User: The target is a carrier domain-containing protein from Streptomyces.

Target sequence: MQHAHPASPHLTGVVKKILAAASEPPVDPGGLTDDEPLNGERLHINSLTLIGLLVQVEEETGVVLSDELFVGRSFATVADVTAIVEQSSEAAA

Starting nanobody, numbered sequentially: QLQLVESGGGLVQAGGSMRLSCAASGTGRIFIDGWHRQAPGKQRELVARIIGGLPIYDDSVKGRFTISRDNTKNTVYLQMNSLKVEDTAVYYCAALVFKEDTGAFQFEAYWGQGTQVTVSS

A model of the two together, with the target as the first chain:
């Protein structure tokens, strides 16, 4: 039983929708893979938009992101965002 | 490099008020800053924080505590009202700072040394 590896489909979907809307320009979330770079061909997330999108993720998922889990972590892809959301949910217990 | 210095802790009666200050000095672009606390035998927990100018509170302190930031002094405050014995803890100021590398987002954490808040009945 591998609780820590796969993010829930609901959390991943919420994160992809938020990321797609936060990109400059916005994109369709339907084509985003977990490996999609936050700043690449499709997504264009910069530091200012990262701040805003993380607030929105907390509001829509109800998960308070754990500040300690940001340290030592590199956020390059969609999966990196879903991973911290999942891990913050577990650490809150 | 960023240094954080807390002040304002001490002993207070239940129902009383106290204001904590955290002055930051040095360089770096703060992503998130705020307050955590650690009661004896407990893990450190979030009390309040500011991200993008938006304050967020733990449910146990909503309506009683107020976080604010003075950007001209690079100082974050925690106003604590209607204090309860359960609020007794060491309070830590913390900041997450952007590392300025390209290609991916990375962060560094800075913590103060902590200030004791003791609420007596």
């Amino acid at each position: 039983m591998q609780h820590a590896h796969p993010a829930s489909p609901h959390l991943t979907g919420v994160v992809k929708k938020i990321l797609a809307a936060a990109s400059e320009p916005p994109v369709d979330p339907g084509g985003l893979t977990d490996d999609e770079p936050l700043n690449g061909e499709r997504l264009h997330i910069n530091s200012l938009t990262l701040i805003g999108l993380l607030v929105q993720v907390e509001e829509e998922t109800g998960v308070v992101l754990s500040d300690e889990l940001f340290v030592g972590r590199s956020f390059a892809t969609v999966a990196d965002v879903t991973a911290i959301v999942e891990q913050s949910s577990e650490a809150a217990a | 490099q960023l240094q954080l210095v807390e002040s304002g802790g001490g002993l207070v009666q239940a129902g009383g008020s106290m204001r904590l200050s955290c002055a930051a000095s040095g360089t770096g672009r703060i992503f998130i800053d705020g307050w955590h606390r650690q009661a004896p035998g407990k893990q450190r927990e979030l009390v309040a924080r500011i991200i993008g100018g938006l304050p967020i509170y733990d449910d146990s302190v909503k309506g009683r505590f107020t976080i604010s930031r003075d950007n001209t002094k690079n100082t974050v405050y925690l106003q604590m009202n209607s204090l309860k014995v359960e609020d007794t803890a060491v309070y830590y100021c913390a900041a997450l700072v952007f590392k300025e590398d390209t290609g991916a987002f990375q962060f560094e954490a800075y913590w103060g040394q902590g200030t004791q808040v003791t609420v007596s009945s």

Expert: All structures and binding effects here are computed predictions, presumably reasonable guesses but not measurements.

User: What does R29Y/F98L, in the binder's CDR1 and CDR3, do?

Expert: Predicted binding is weaker than for the starting design, which remains the incumbent. Binder R29 hydrogen-bonds to target S47, whereas Y29 finds no steady partner. Binder L98 still meets target S47, L50 and I51, but F31 and F105 in the binder lose some packing. Either edit could be responsible.

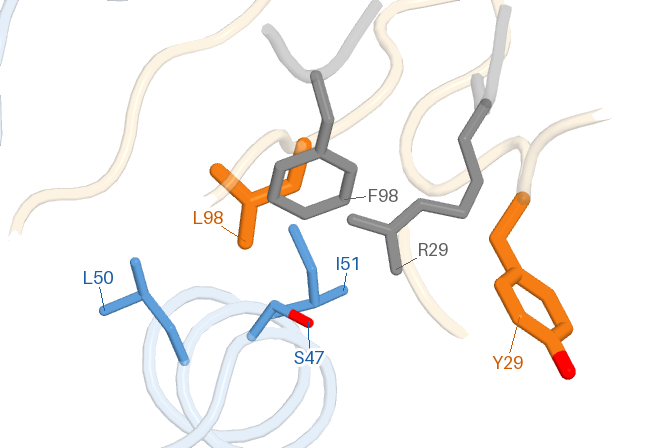
R29Y/F98L near target S47, L50 and I51, with old side chains gray, new ones orange and target residues blue. The close-ups each come from a single predicted structure, whose polar contacts are dashed; a bond that most other predictions lack is treated as absent in the text.

User: What about F31A/Q106Y, in the same loops?

Expert: Predicted affinity falls. Binder F31 covers target I51, L54 and F70, while alanine reaches only I51. Binder position 106 touches target S74 either way, so lost hydrophobic coverage is the likelier cause.

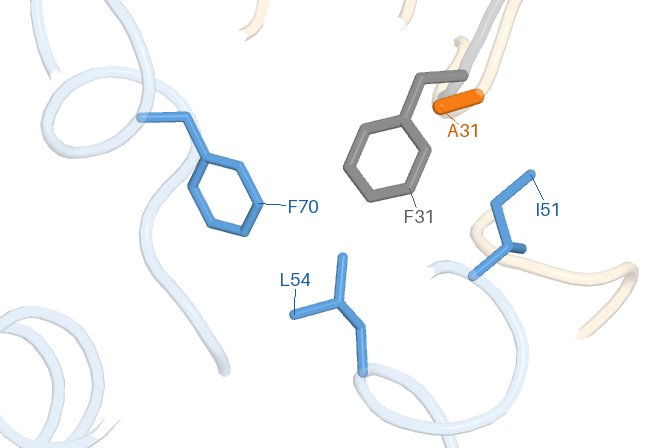
F31A beside target I51, L54 and F70.

User: And F105L/F107Y, both in CDR3?

Expert: Predicted binding is much weaker, and the candidate cannot be placed reliably. In the incumbent, binder F105 nestles among target L38, I45, N46, S47, L50 and F75, and binder F107 lies against target F70 and F75. Disturbing either ring could undo this largely hydrophobic fit.

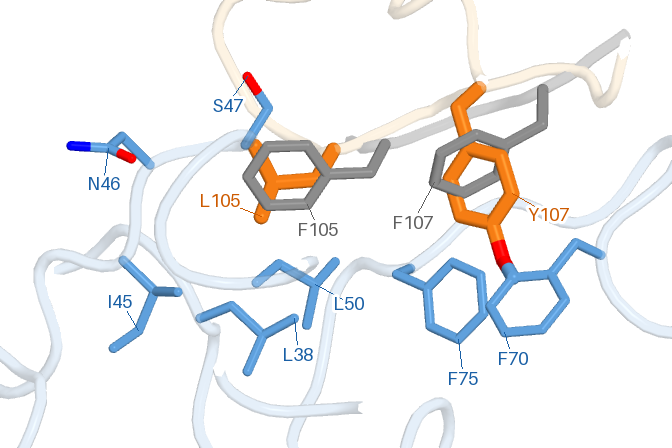
F105L/F107Y with target L38, I45, L50, F70 and F75.

User: How does Q106K in CDR3 fare?

Expert: Predicted affinity rises, making this candidate the incumbent. Lysine rests against target S74 as glutamine does, and binder L54 gains contact with target V55. A positive charge may suit this acidic target, but no new salt bridge appears, and the local contacts do not explain the gain.

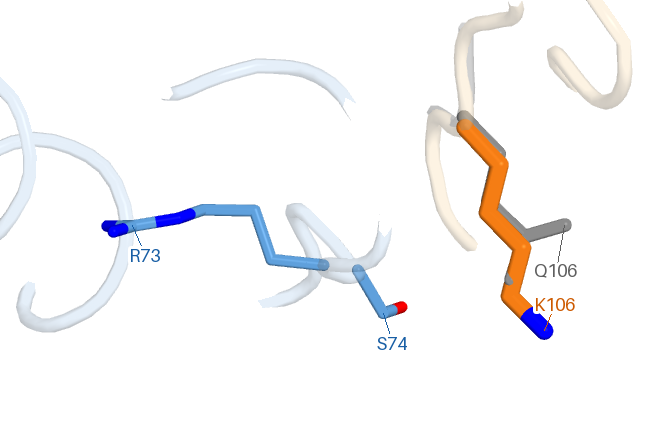
Q106K beside target R73 and S74.

User: With K106 carried forward, what does F107Y do alone?

Expert: It sharply lowers predicted affinity, leaving no dependable binding pose. Tyrosine adds only a hydroxyl to the ring that meets target F70 and F75, which suggests that a polar group is costly to accommodate there.

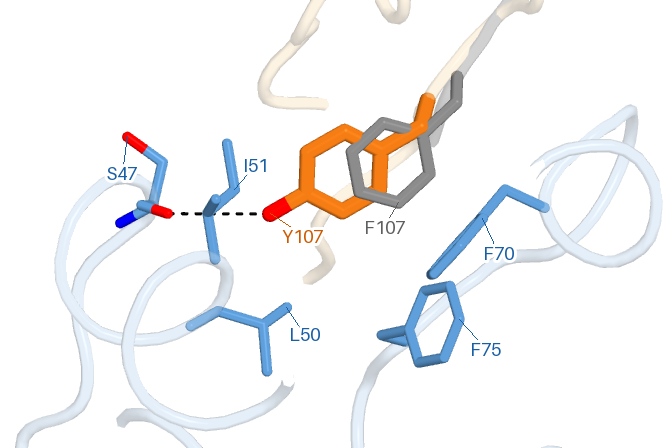
F107Y with target L50, F70 and F75.

User: And F105N, nearby in CDR3?

Expert: Binding is predicted to be far weaker, with no trustworthy placement. Binder F105 combines extensive packing with a backbone hydrogen bond to target F75. Asparagine could offer the same backbone, so the large nonpolar side chain probably holds this segment in place.

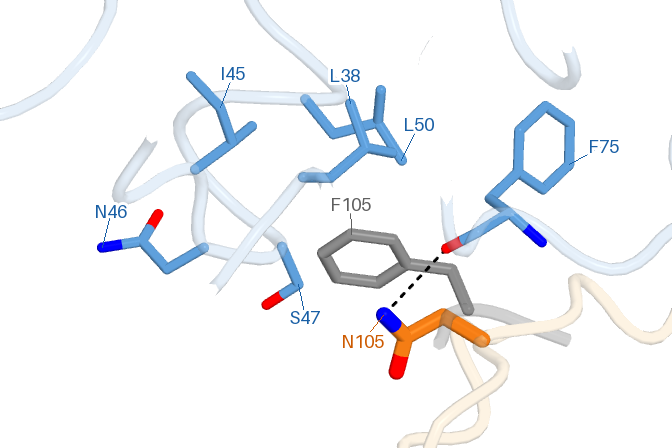
F105N among target L38, I45, L50 and F75.

User: What about F31A by itself in CDR1?

Expert: The prediction is weaker binding. Alanine gives up target L54 and F70 and only grazes target I51, while binder F105 loses packing against target F75. The edit is therefore costly without Q106Y, presumably because a methyl group cannot cover the patch.

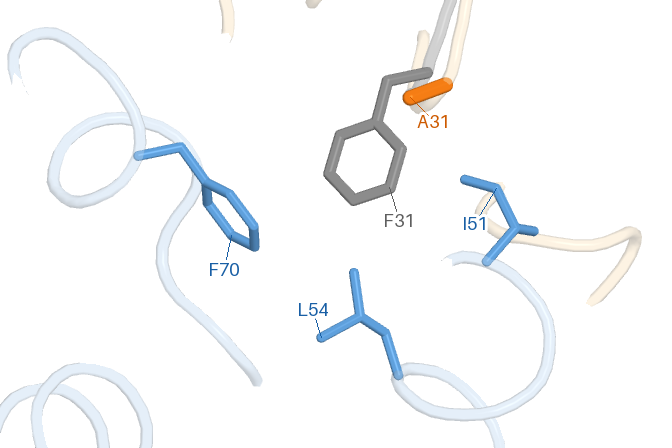
F31A facing target I51, L54 and F70.

User: What happens with R29Y/R49K, in CDR1 and CDR2?

Expert: Predicted affinity falls steeply, and the pose becomes uncertain. The incumbent's R29 hydrogen-bonds to target S47, and its R49 forms salt bridges with target E58 and D67. Lysine keeps the charge but may not match arginine's reach and bonding geometry, though its effect cannot be separated from that of R29Y.

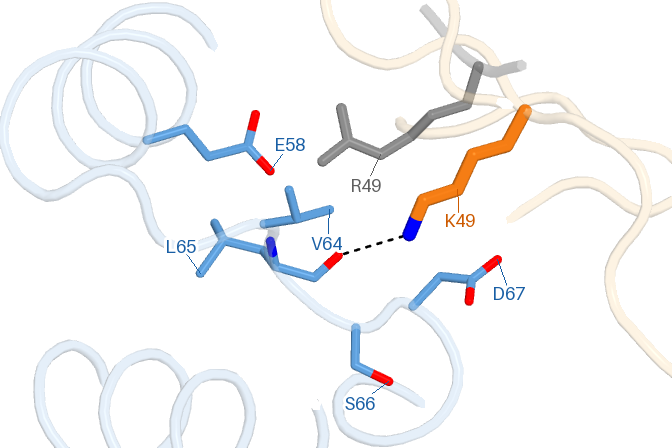
R49K near target E58, L65 and D67.

User: How about I51M/L54R in the binder's CDR2?

Expert: Predicted binding is stronger, and both edits join the incumbent. Where binder I51 touches only target V55, the longer, flexible methionine also reaches target L54 and E58. Binder R54 keeps leucine's contacts with target V55 and E59 and adds salt bridges to E58 and E59. Both plausibly suit a helix with neighboring hydrophobic and acidic residues, but neither is tested alone.

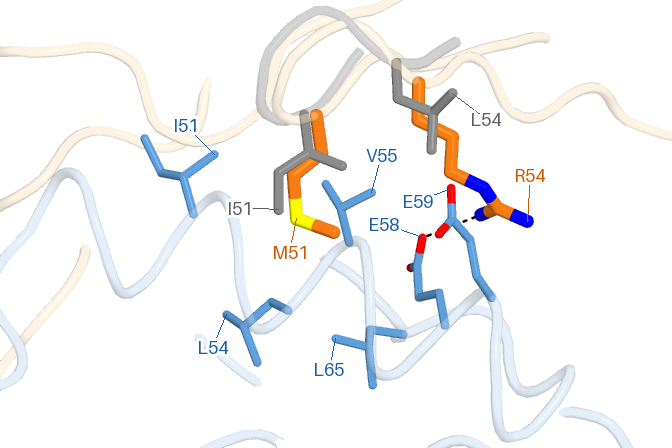
I51M/L54R against target L54, V55, E58 and E59.

User: And R29Q/K106T, in CDR1 and CDR3?

Expert: Predicted affinity is essentially unchanged, so the incumbent stays. Glutamine preserves the hydrogen bond to target S47, and threonine still touches target S74. Neither positive charge seems essential in this background.

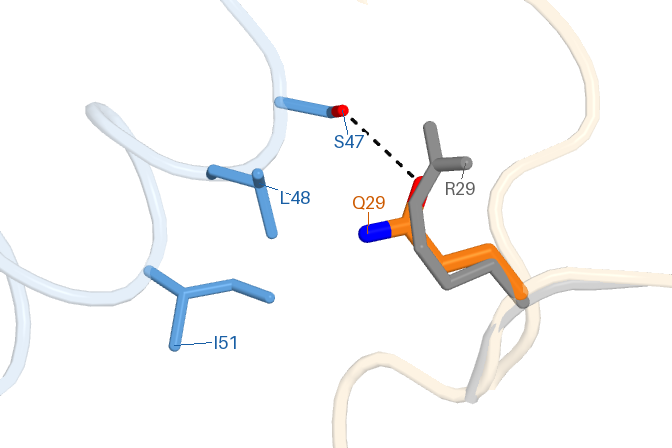
R29Q beside target S47, L48 and I51.

User: What does F31Y/R54W, in CDR1 and CDR2, give?

Expert: Much weaker predicted binding. Binder Y31 keeps target I51 but loses L54 and F70. Tryptophan retains target V55 but cannot form the salt bridges to E58 and E59, and binder R29 also loses its hydrogen bond. Added polarity at the hydrophobic patch and lost charge pairing may both contribute.

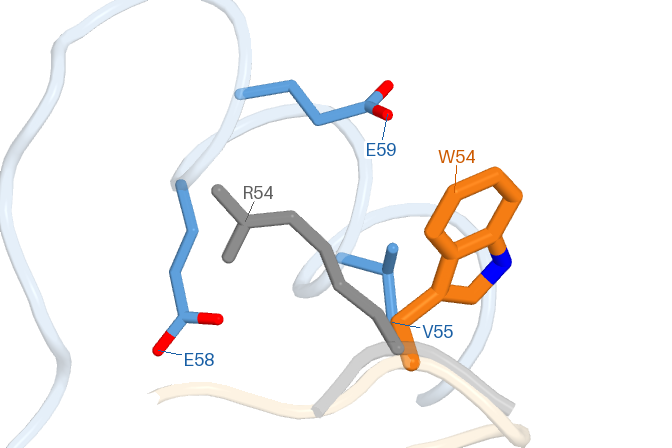
R54W near target V55, E58 and E59.

User: And F31Y/R49N, in those same loops?

Expert: There is a large fall in predicted affinity. Binder Y31 trades target L54 and F70 for L48 and a hydrogen bond to S47, which binder R29 loses. The short, neutral N49 touches target D67 but lacks arginine's salt bridges and its bond to the target L65 backbone. The new contacts apparently cannot compensate.

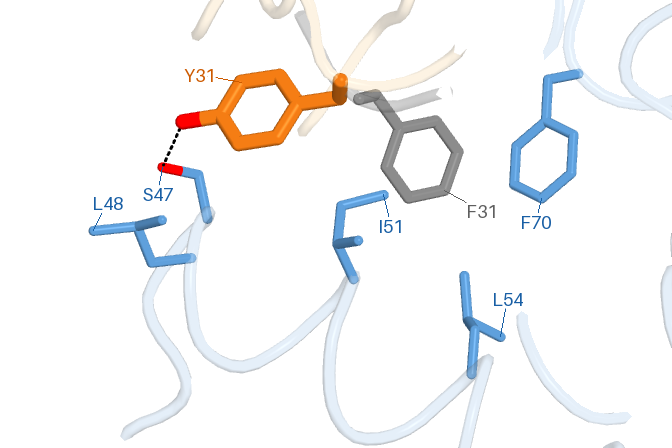
F31Y with target S47, L48, I51, L54 and F70.

User: How does I32M/F107Y, in CDR1 and CDR3, compare?

Expert: Its predicted binding is weaker than the incumbent's. Binder M32 keeps target D67 and adds F70, and Y107 retains the packing on target F70 and F75. However, binder R49 loses its bonds to target L65 and D67, and binder F98 loses target L50. Tyrosine can thus fit in this background, perhaps at the expense of other contacts.

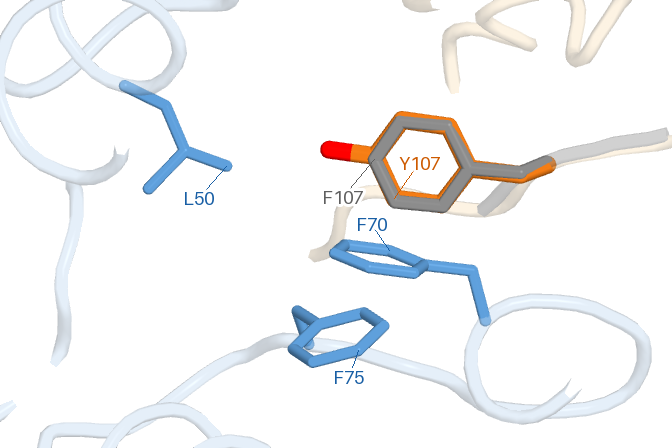
F107Y beside target L50, F70 and F75.

User: What about R49F/F107I, in CDR2 and CDR3?

Expert: Predicted affinity drops a long way. Binder F49 lies against target S66 and D67 without arginine's salt bridges or hydrogen bond. Binder I107 keeps target F70 and F75 and adds a backbone hydrogen bond to R73. That points toward the uncharged ring beside acidic residues as the problem, although the pairing leaves this unproven.

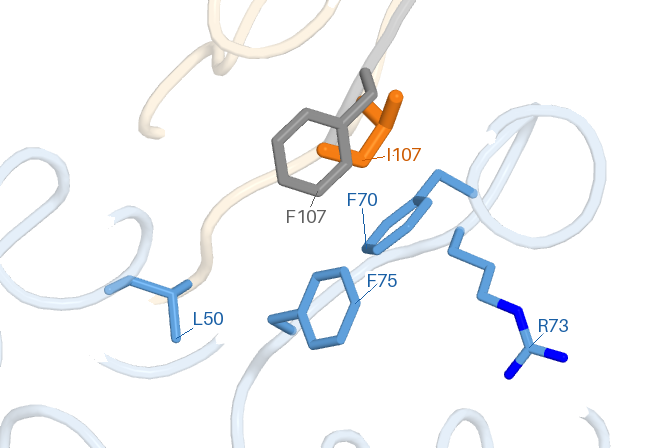
F107I with target F70, R73 and F75.

User: And G52L/F98I, also in CDR2 and CDR3?

Expert: This candidate is predicted to bind more weakly. Leucine packs against target I51 and V55, which glycine hardly reaches, and binder I98 keeps phenylalanine's partners. Yet binder M51 loses target L54, and binder F105 loses packing on target I45 and F75. The altered shapes may unseat these neighbors.

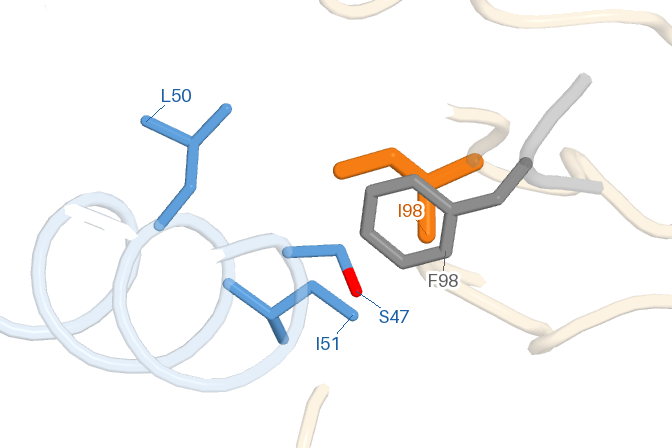
F98I near target S47, L50 and I51.

User: What comes of F31L/A109L, in CDR1 and CDR3?

Expert: Predicted affinity rises, and this becomes the incumbent. Binder L31 preserves the hydrophobic contacts with target I51, L54 and F70. Binder A109 only brushes target V71, whereas leucine meets D67, E68 and V71. In the binder framework, H36 gains a hydrogen bond to target D67 and W111 meets target E68, although binder R49 releases target D67 and L65. The broader interface may explain the gain, but neither edit earns sole credit.

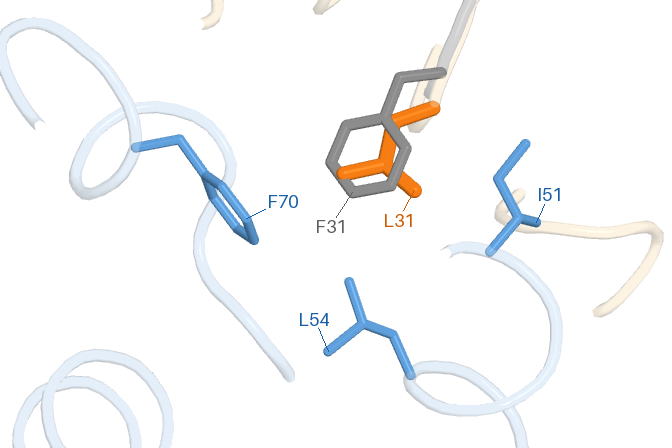
F31L against target I51, L54 and F70.

User: And R29S in CDR1?

Expert: Predicted binding weakens. The incumbent's R29 hydrogen-bonds to target S47 and lies along L48 and I51, while serine holds no lasting contact. It can form hydrogen bonds, but probably lacks the reach of arginine or glutamine.

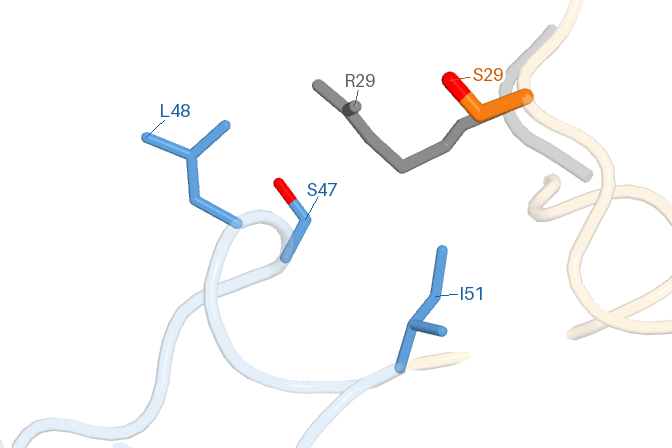
R29S beside target S47, L48 and I51.

User: Which design is best overall?

Expert: The one carrying F31L/I51M/L54R/Q106K/A109L, whose predicted binding is far stronger than the starting design's.

Final sequence: QLQLVESGGGLVQAGGSMRLSCAASGTGRILIDGWHRQAPGKQRELVARIMGGRPIYDDSVKGRFTISRDNTKNTVYLQMNSLKVEDTAVYYCAALVFKEDTGAFKFELYWGQGTQVTVSS

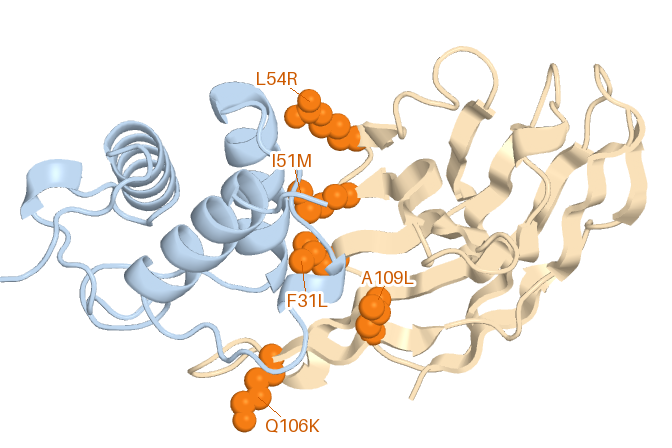
The final complex, with the target pale blue, the binder pale orange and side chains that differ from the start as orange spheres.

User: What does this target want from a binder?

Expert: The predictions favor a hydrophobic core built on binder F98, F105 and F107, covering the target surface around L50, I51, F70 and F75. Binder position 31 suits a sizeable nonpolar side chain, leucine or phenylalanine, and position 29 a long hydrogen-bonding one that reaches target S47.

Toward target E58 and E59, they favor arginines at binder 49 and 54, with M51 alongside. In the final model, binder R49 keeps its salt bridge to target E58, while R54 shows only packing. Binder L109 and framework H36, R44 and W111 extend the interface over target D67 and E68. Lysine is favored over glutamine at binder 106, though its charge seems dispensable.

The predictions argue against shortening binder 29 to serine or 31 to alanine, and against adding polarity at 105 or 107. On the less certain evidence of paired edits, they also disfavor tyrosine at 31, aliphatic replacements for F98, and giving up either CDR2 arginine.